The binder covered a largely helical surface of a Clostridium transglycosylase, together with neighboring loops and strands. It was a 120-residue nanobody, which met this surface with its CDR loops and part of its framework. All structures and effects on binding described here came from prediction, and none from experiment.

Target sequence: MKVYCDKCNKEFEINLLVEKVKGDVRRVYFKCPGCNTKYTSYYLNNKIEQRQLKMQKLMSNSAKLYVGSEKYLKNIEKLKNLTEENRVDMKRLKEMFGE

Starting nanobody: QVQLQESGGGLVQPGGSLRLSCAASGSISSINLTGWYRQDPGKGRELVALIYSNGATNYAGSVKGRFTISRDNAKNTVYLEMSSLKPEDTAVYYCNAGSFLLNGGFEFFWGQGTQVTVSS

The predicted pose of the binder on its target:
């Protein structure tokens, strides 16, 4: 994915990086290769990461179902709920550890 | 947002070949799973082929040995090479991708579909 740096206007491809913040909290970010400006994308902890693994498995299982079947729709709703739980937790981590 | 664009469909005689393309664009951190699905009128979409982020593949039994799914990471494009086409392969073909977004969210994305018609 290509973006423009809002500091130096360089066009570049995003490459996500991860760094430890405190305890099990990690920061996912990327850098402009031209001016080295750091951009935070989101925060993780072990709980969020475990939900992401559950979501990946659920996605794989759902990919094999008829689209629009009852089982497919239930799985999509479960994915939506897990996504929202992670969004809330990521927002909390950003409030605690953000700049 | 993420967009998927299919191309490469058309009319072909039995025994012929086609190559479908699914190009991804937008705010994607990674594509975890991409698949090709097909749909007859009045039916649901059924799986044709899957490719995972690690390169592993899975095929519907009816297309195994005739279809090949592949990915070009540099172009964010997934291909379906279809050979030995049969009239029963006639359908609208859709690509679907599951991806984690740059904001850490997750979403499924569907293309608009491309028609494949196999007719003598």
């Amino acid at each position: 994915m290509k973006v423009y740096c809002d500091k130096c206007n360089k066009e570049f491809e995003i490459n996500l990086l991860v760094e430890k913040v405190k305890g099990d909290v990690r920061r996912v970010y990327f850098k402009c290769p031209g001016c080295n400006t750091k951009y935070t994308s989101y925060y993780l902890n072990n709980k969020i990461e475990q939900r992401q693994l559950k979501m990946q498995k659920l996605m794989s299982n759902s990919a094999k179902l008829y689209v629009g079947s009852e089982k497919y729709l239930k799985n999509i709703e479960k994915l939506k709920n897990l996504t929202e739980e992670n969004r809330v937790d990521m927002k909390r981590l950003k409030e605690m550890f953000g700049e | 947002q993420v967009q998927l664009q299919e191309s490469g469909g058309g009319l072909v005689q039995p025994g012929g070949s086609l190559r479908l393309s699914c190009a991804a664009s937008g705010s994607i951190s990674s594509i975890n799973l991409t698949g090709w699905y097909r749909q007859d009128p009045g039916k649901g979409r059924e799986l044709v082929a899957l490719i995972y982020s690690n390169g592993a593949t899975n095929y519907a039994g009816s297309v195994k040995g005739r279809f090949t799914i592949s990915r070009d990471n540099a172009k964010n494009t997934v291909y379906l090479e279809m050979s030995s086409l049969k009239p029963e392969d006639t359908a609208v073909y859709y690509c679907n991708a599951g991806s984690f977004l740059l904001n850490g969210g997750f979403e499924f994305f569907w293309g608009q579909g491309t028609q494949v018609t196999v007719s003598s």

Residues are numbered sequentially along each chain, without an antibody numbering scheme. At the outset, the binder's CDR1 and CDR3 lay over the target helix bearing Met59 and reached Met1 and Leu16. CDR2 met target Ala63, and the framework lay along target Lys64, Tyr66 and Val67.

## Positions 32 and 98

The first mutant, with Asn32→Gly in CDR1 and Gly98→Leu in CDR3, scored below the starting design. Asn32 had rested against target Met59, which Gly98 only grazed. The mutant could not be placed reliably on the target, so lost contact at one position and crowding at the other were both possible causes.

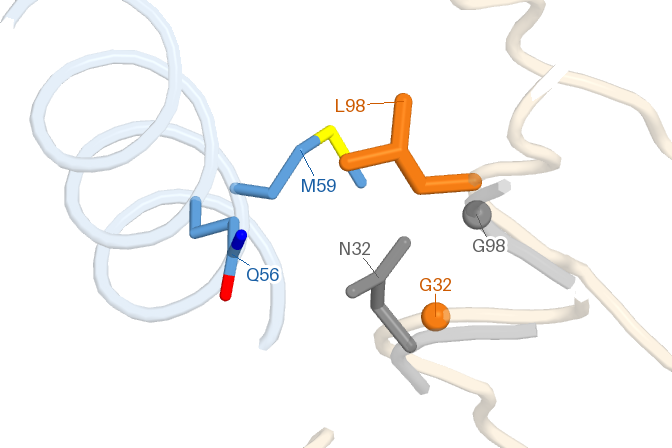
Asn32→Gly and Gly98→Leu near target Gln56 and Met59, with old side chains in gray, new ones in orange and target residues in blue. Only one of the repeated predictions is pictured each time, with dashes for its possible hydrogen bonds; the description keeps to bonds found in a majority of the models.

## Positions 106 and 108

Predicted affinity fell sharply with Phe106→Gly and Phe108→Ile in CDR3. Both rings had lain against target Met59 and Leu79, with Phe106 also meeting Met55 and Phe108 meeting Ile76. No dependable binding geometry emerged, plausibly because so much cover was removed from this hydrophobic patch.

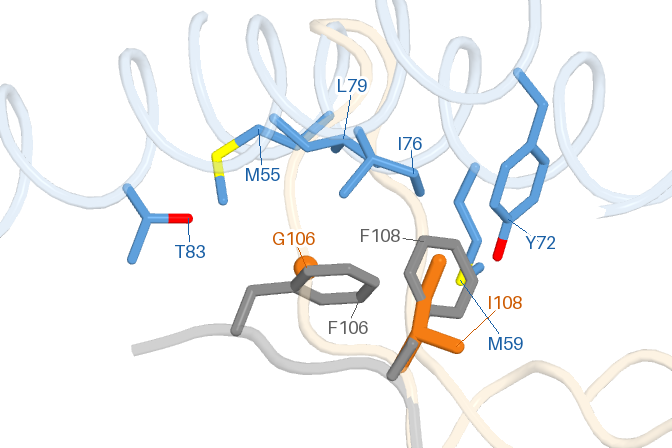
Phe106→Gly and Phe108→Ile, overlaid on the earlier pose, with target Met55, Met59, Ile76 and Leu79.

## Positions 104 and 105

Gly104→Ala with Gly105→His, both in CDR3, made predicted binding much weaker. Gly104 had skimmed target Tyr42, Gln52 and Met90, and Gly105 had skimmed Thr83. The mutant's position was uncertain. Glycine fits tight spaces and unusual backbone angles, and the loop may have needed either property.

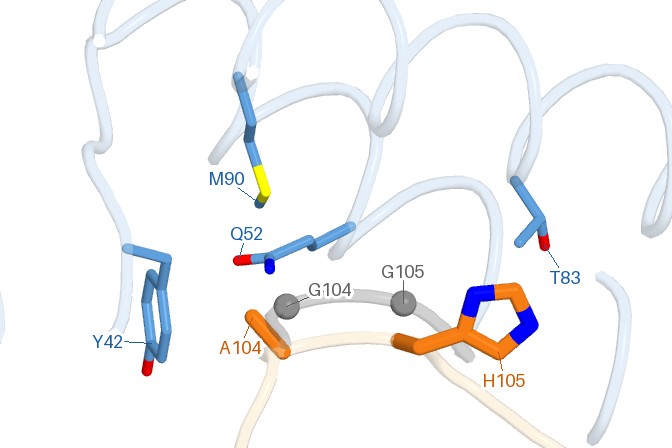
Gly104→Ala and Gly105→His beside target Tyr42, Gln52, Thr83 and Met90.

## Positions 27 and 102

Ser27→Leu in CDR1 with Leu102→Ile in CDR3 scored above the starting design and became the best design so far. Leu27 kept the serine's contact with target Met1, offering a more hydrophobic partner for methionine. Ile102 retained target Ile14 and Leu16 but gave up Met1.

Elsewhere, binder Asn32 gained contact with target Gln56, binder Tyr52 formed a hydrogen bond to target Ser60, and binder Leu47 lost target Lys64. The benefit could not be assigned to either substitution alone.

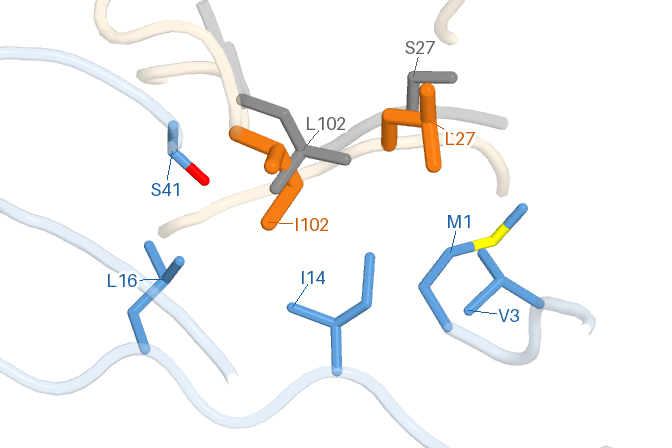
Ser27→Leu and Leu102→Ile with target Met1, Ile14 and Leu16.

## Position 108

With Phe108→Ser in CDR3, predicted affinity rose, and the substitution was carried forward. Serine stayed against target Met59 but no longer reached Ile76 or Leu79, while binder Leu47 regained target Lys64. The ring was therefore dispensable, and removing it may have let the framework settle more closely. In hindsight, this pointed to the loss of Phe106 as the likelier problem in the second mutant.

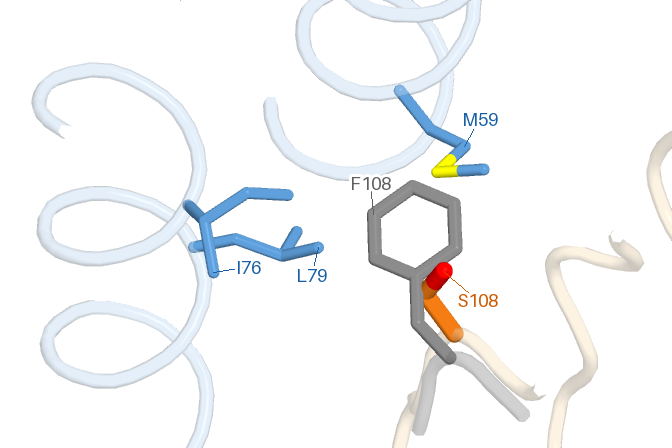
Phe108→Ser with target Met59, Ile76 and Leu79.

## Positions 33 and 52

Leu33→Val in CDR1 with Tyr52→Ala in CDR2 was computed to be highly unfavorable. Valine preserved the leucine's contacts with target Met59 and Ser60, but alanine lost the hydrogen bond to Ser60 and made no lasting contact. Binder Phe100 gained target Met55, which evidently did not compensate for shortening these side chains.

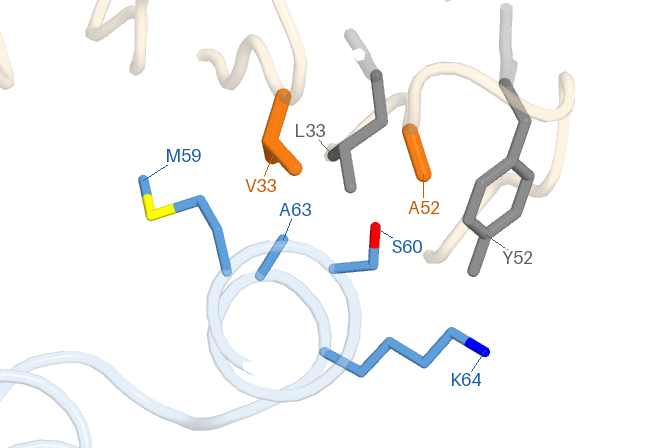
Leu33→Val and Tyr52→Ala facing target Met59, Ser60, Ala63 and Lys64.

## Positions 29 and 97

Predicted binding was stronger with Ser29→Ala in CDR1 and Ala97→Ser in CDR3, and both joined the best design so far. Before and after, residue 29 only brushed target Leu16 and residue 97 only brushed target Met59. The contacts did not explain the gain.

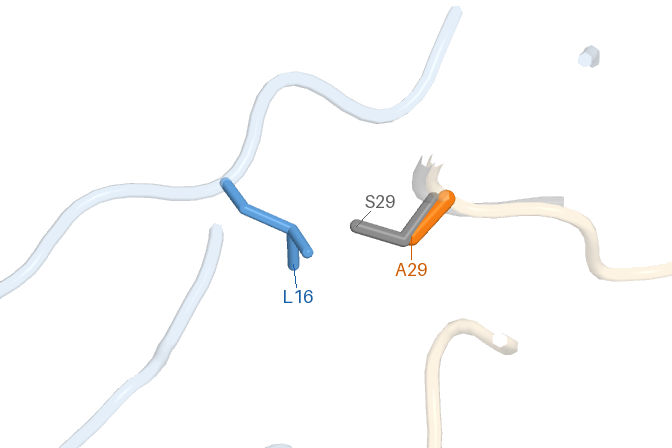
Ser29→Ala beside target Leu16.

## Positions 52 and 106

The mutant carrying Tyr52→Asp in CDR2 and Phe106→Ser in CDR3 scored far below the best design so far. In that design, Tyr52 made only glancing contact with target Ser60 and Lys64. Phe106 sat against target Met55, Met59 and Leu79, with its backbone hydrogen-bonded to Thr83. The mutant found no convincing placement. A small polar serine seemed a poor match for that patch, although the aspartate may also have contributed.

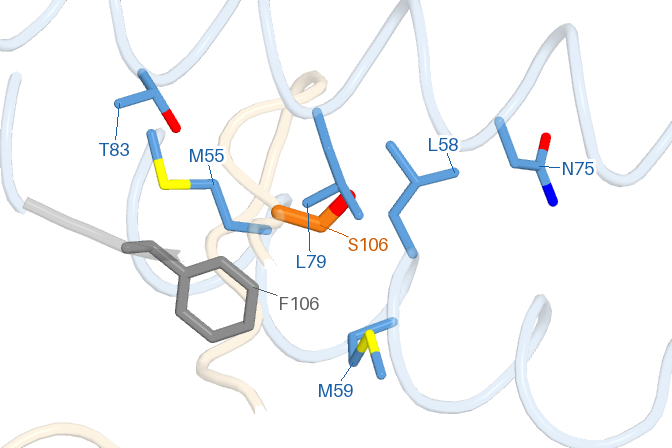
Phe106→Ser, overlaid on the earlier pose, with target Met55, Met59, Leu79 and Thr83.

## Positions 50 and 98

Leu50→Lys in CDR2 with Gly98→Pro in CDR3 caused a steep fall in predicted affinity. Leu50 had leaned on target Ala63 and Lys64, and Gly98 had lain lightly against Met59. The modelled complex was unreliable. Lysine could have been repelled by target Lys64, and proline could have distorted the base of CDR3.

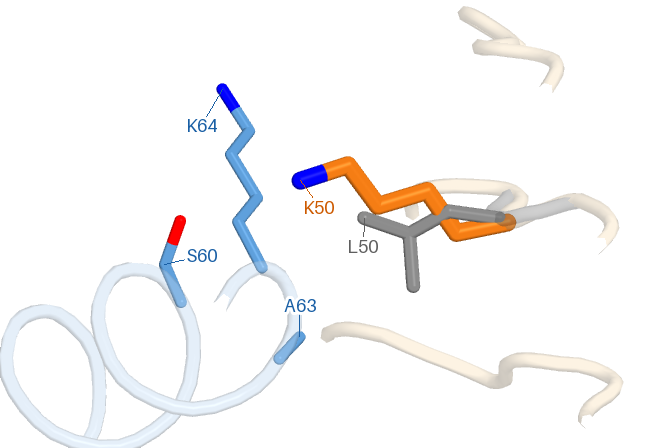
Leu50→Lys, overlaid on the earlier pose, near target Ser60, Ala63 and Lys64.

## Position 100

The single CDR3 substitution Phe100→Ile was computed to be strongly unfavorable. The phenyl ring had lain against target Gln52 and Gln56, whereas isoleucine only grazed them and Tyr42. Hydrophobicity alone was thus insufficient. A broad, flat ring probably covered the glutamine side chains better than a short, branched group could.

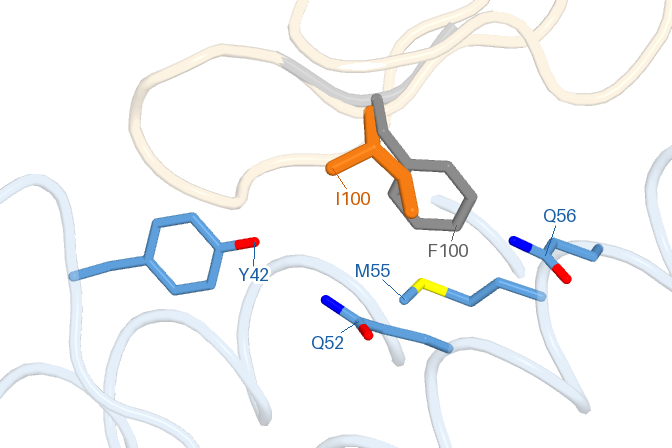
Phe100→Ile with target Tyr42, Gln52, Met55 and Gln56.

## Positions 33 and 50

With Leu33→Tyr in CDR1 and Leu50→Gln in CDR2, predicted binding became far weaker. The leucines had covered successive turns of the target helix, Leu33 at Met59 and Ser60, and Leu50 at Ala63 and Lys64. The mutant could not be docked with confidence. Tyrosine may have been too bulky, or glutamine too polar.

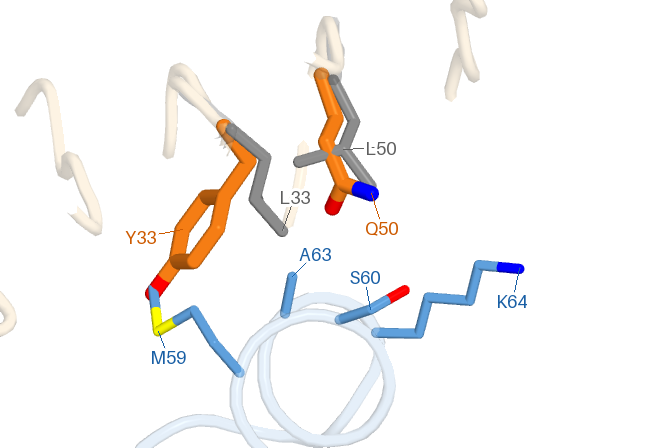
Leu33→Tyr and Leu50→Gln, overlaid on the earlier pose, along target Met59, Ser60, Ala63 and Lys64.

## Positions 102 and 104

The CDR3 pair Ile102→Val and Gly104→Pro scored well below the best design so far. Ile102 had engaged target Ile14 and Leu16, while Gly104 passed close to Tyr42, Gln52 and Met90. No trustworthy arrangement was found. Valine offered less hydrophobic reach and proline restricted the backbone, and either might have unseated the loop.

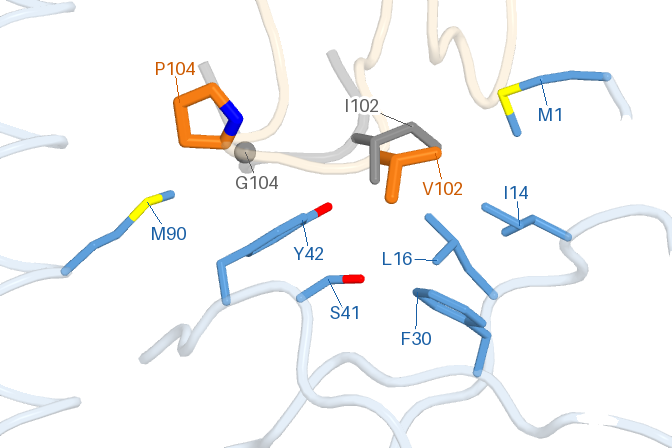
Ile102→Val and Gly104→Pro among target Ile14, Leu16, Tyr42 and Met90.

## Positions 52 and 104

Predicted affinity fell greatly when Tyr52→Gly in CDR2 accompanied Gly104→Arg in CDR3. Both original residues had touched the target only lightly, Tyr52 at Ser60 and Lys64, and Gly104 near Tyr42 and Met90. The mutant's orientation remained in doubt. Arginine may have lacked room, but its effect could not be separated from the loss of the tyrosine.

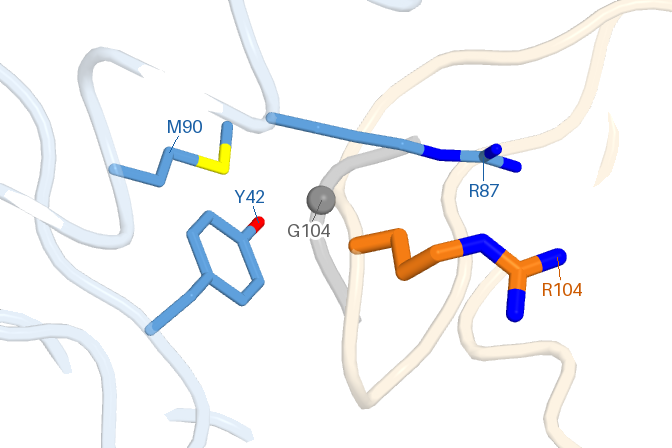
Gly104→Arg near target Tyr42, Arg87 and Met90.

## Position 52

On its own, Tyr52→Ala in CDR2 weakened predicted binding. Alanine did not maintain the tyrosine's light contacts with target Ser60 and Lys64, suggesting that even this marginal coverage mattered. The penalty was smaller than when Leu33→Val was also present, which hinted at a cost for valine, although the parent designs differed.

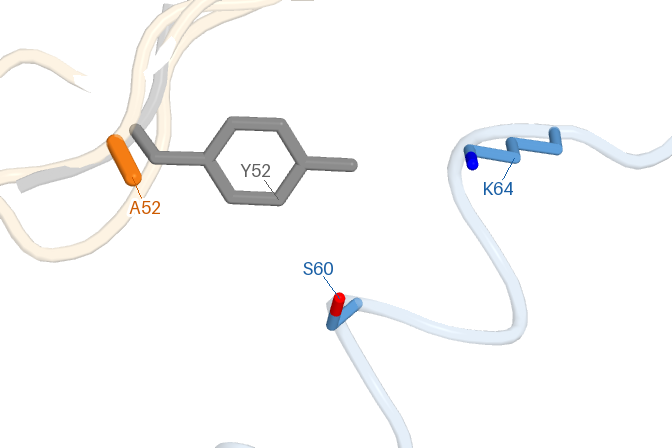
Tyr52→Ala opposite target Ser60 and Lys64.

## Position 96

Asn96→Asp, at the base of CDR3, was computed to be very unfavorable. Both side chains made only faint contact with target Met59, so the contacts offered no explanation. As the two are nearly the same shape, the cost may have come from placing a negative charge in a sheltered spot near methionine.

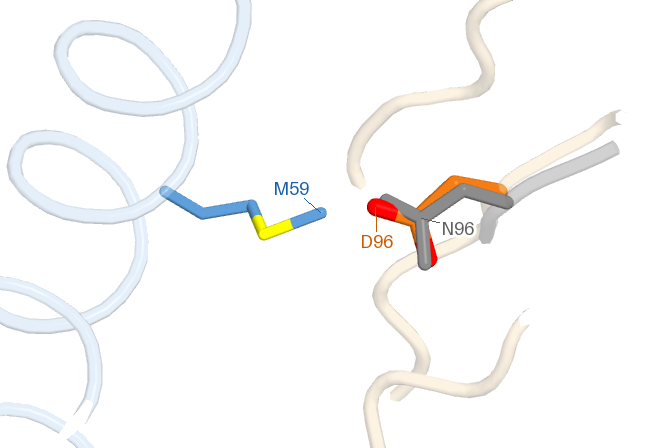
Asn96→Asp beside target Met59.

## Positions 104 and 106

Combining Gly104→Pro and Phe106→Leu in CDR3 made predicted binding much weaker. Gly104 had skirted target Tyr42, Gln52 and Met90, and Phe106 had covered Met55, Met59 and Leu79. The mutant had no well-defined placement. Because the other Pro104 mutant had behaved similarly, this result did not establish whether leucine alone could replace the ring.

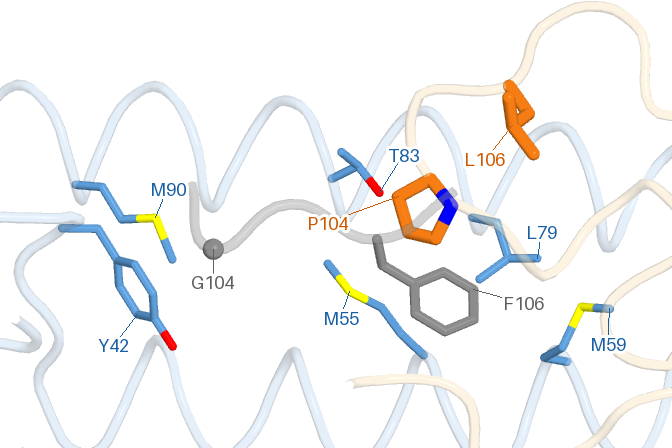
Gly104→Pro and Phe106→Leu, overlaid on the earlier pose, with target Tyr42, Met55, Met59, Leu79 and Met90.

## Positions 29 and 50

Ala29→Val in CDR1 with Leu50→Gly in CDR2 scored far below the best design so far. Valine made fuller contact with target Leu16, but glycine gave up the leucine's hold on Ala63 and Lys64. Binder Leu33 also lost target Ser60, and framework Tyr37 lost its hydrogen bond to the backbone of target Ala63. These losses clustered around position 50, suggesting that the leucine had supported its neighbors.

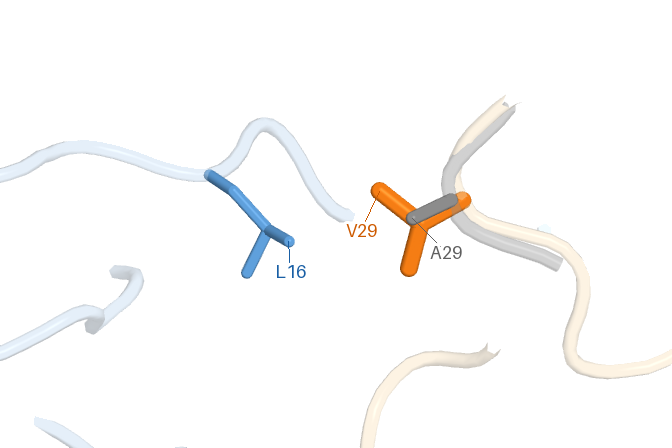
Ala29→Val against target Leu16.

## Positions 98 and 102

Gly98→Arg and Ile102→Thr, both in CDR3, produced a large fall in predicted affinity. Arginine reached target Met59 and Ala63, while threonine left Ile14 and Leu16 and merely brushed Met1, Ser41 and Tyr42. Binder Asn32 and Phe100 gained contact with target Met59, and Ser108 lost it. The new contacts apparently could not offset a lost hydrophobic anchor, a charge beside Met59, or both.

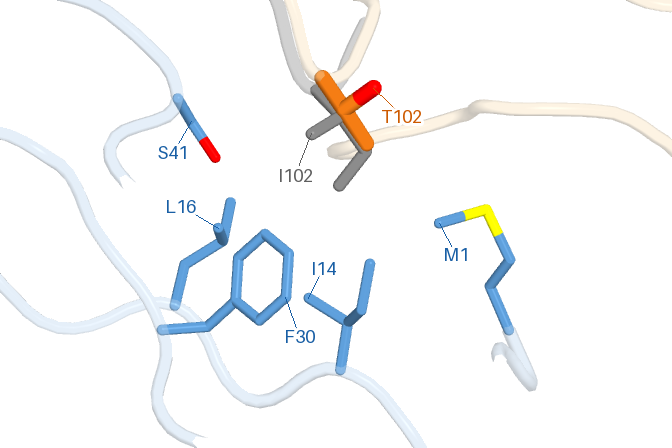
Ile102→Thr with target Met1, Ile14, Leu16 and Ser41.

## The resulting design

The best design overall was the seventh mutant, which carried Ser27→Leu, Ser29→Ala, Ala97→Ser, Leu102→Ile and Phe108→Ser. Its predicted binding was far stronger than that of the starting nanobody, and its interface was modelled with confidence.

Final nanobody: QVQLQESGGGLVQPGGSLRLSCAASGLIASINLTGWYRQDPGKGRELVALIYSNGATNYAGSVKGRFTISRDNAKNTVYLEMSSLKPEDTAVYYCNSGSFLINGGFESFWGQGTQVTVSS

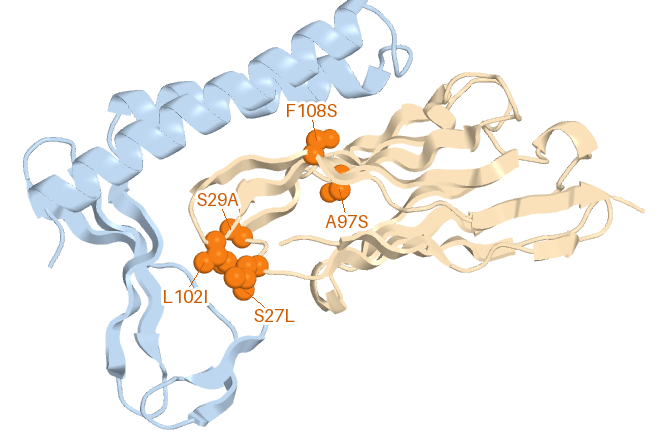
The final complex, with the target in pale blue, the binder in pale orange and the side chains that differ from the start as orange spheres.

## What the predictions favored

The predictions favored a binder that covered the target's Met59 helix closely. In CDR3, this meant an aromatic ring at position 100 over target Gln52 and Gln56, and a hydrophobic side chain such as Ile102 at target Ile14 and Leu16. Phe106 also appeared important over target Met55, Met59 and Leu79, though it was never changed alone. At position 108, small serine was preferred to phenylalanine.

Further along the helix, the favored design kept leucines at binder positions 33 and 50, with tyrosine at 52. At the margin, binder Leu27 met target Met1. Framework Tyr37, Arg45, Glu46, Leu47 and Trp110 covered the target from Ala63 to Val67, but were never varied.

The clearest changes to avoid were a negative charge at binder position 96 and loss of the rings at 100 and 52. Every mutant that replaced Leu33, Leu50, Gly98, Gly104 or Gly105 also scored lower, although always alongside another substitution. On balance, the predictions favored keeping the CDR3 glycines and keeping charged or polar side chains out of the hydrophobic anchor positions.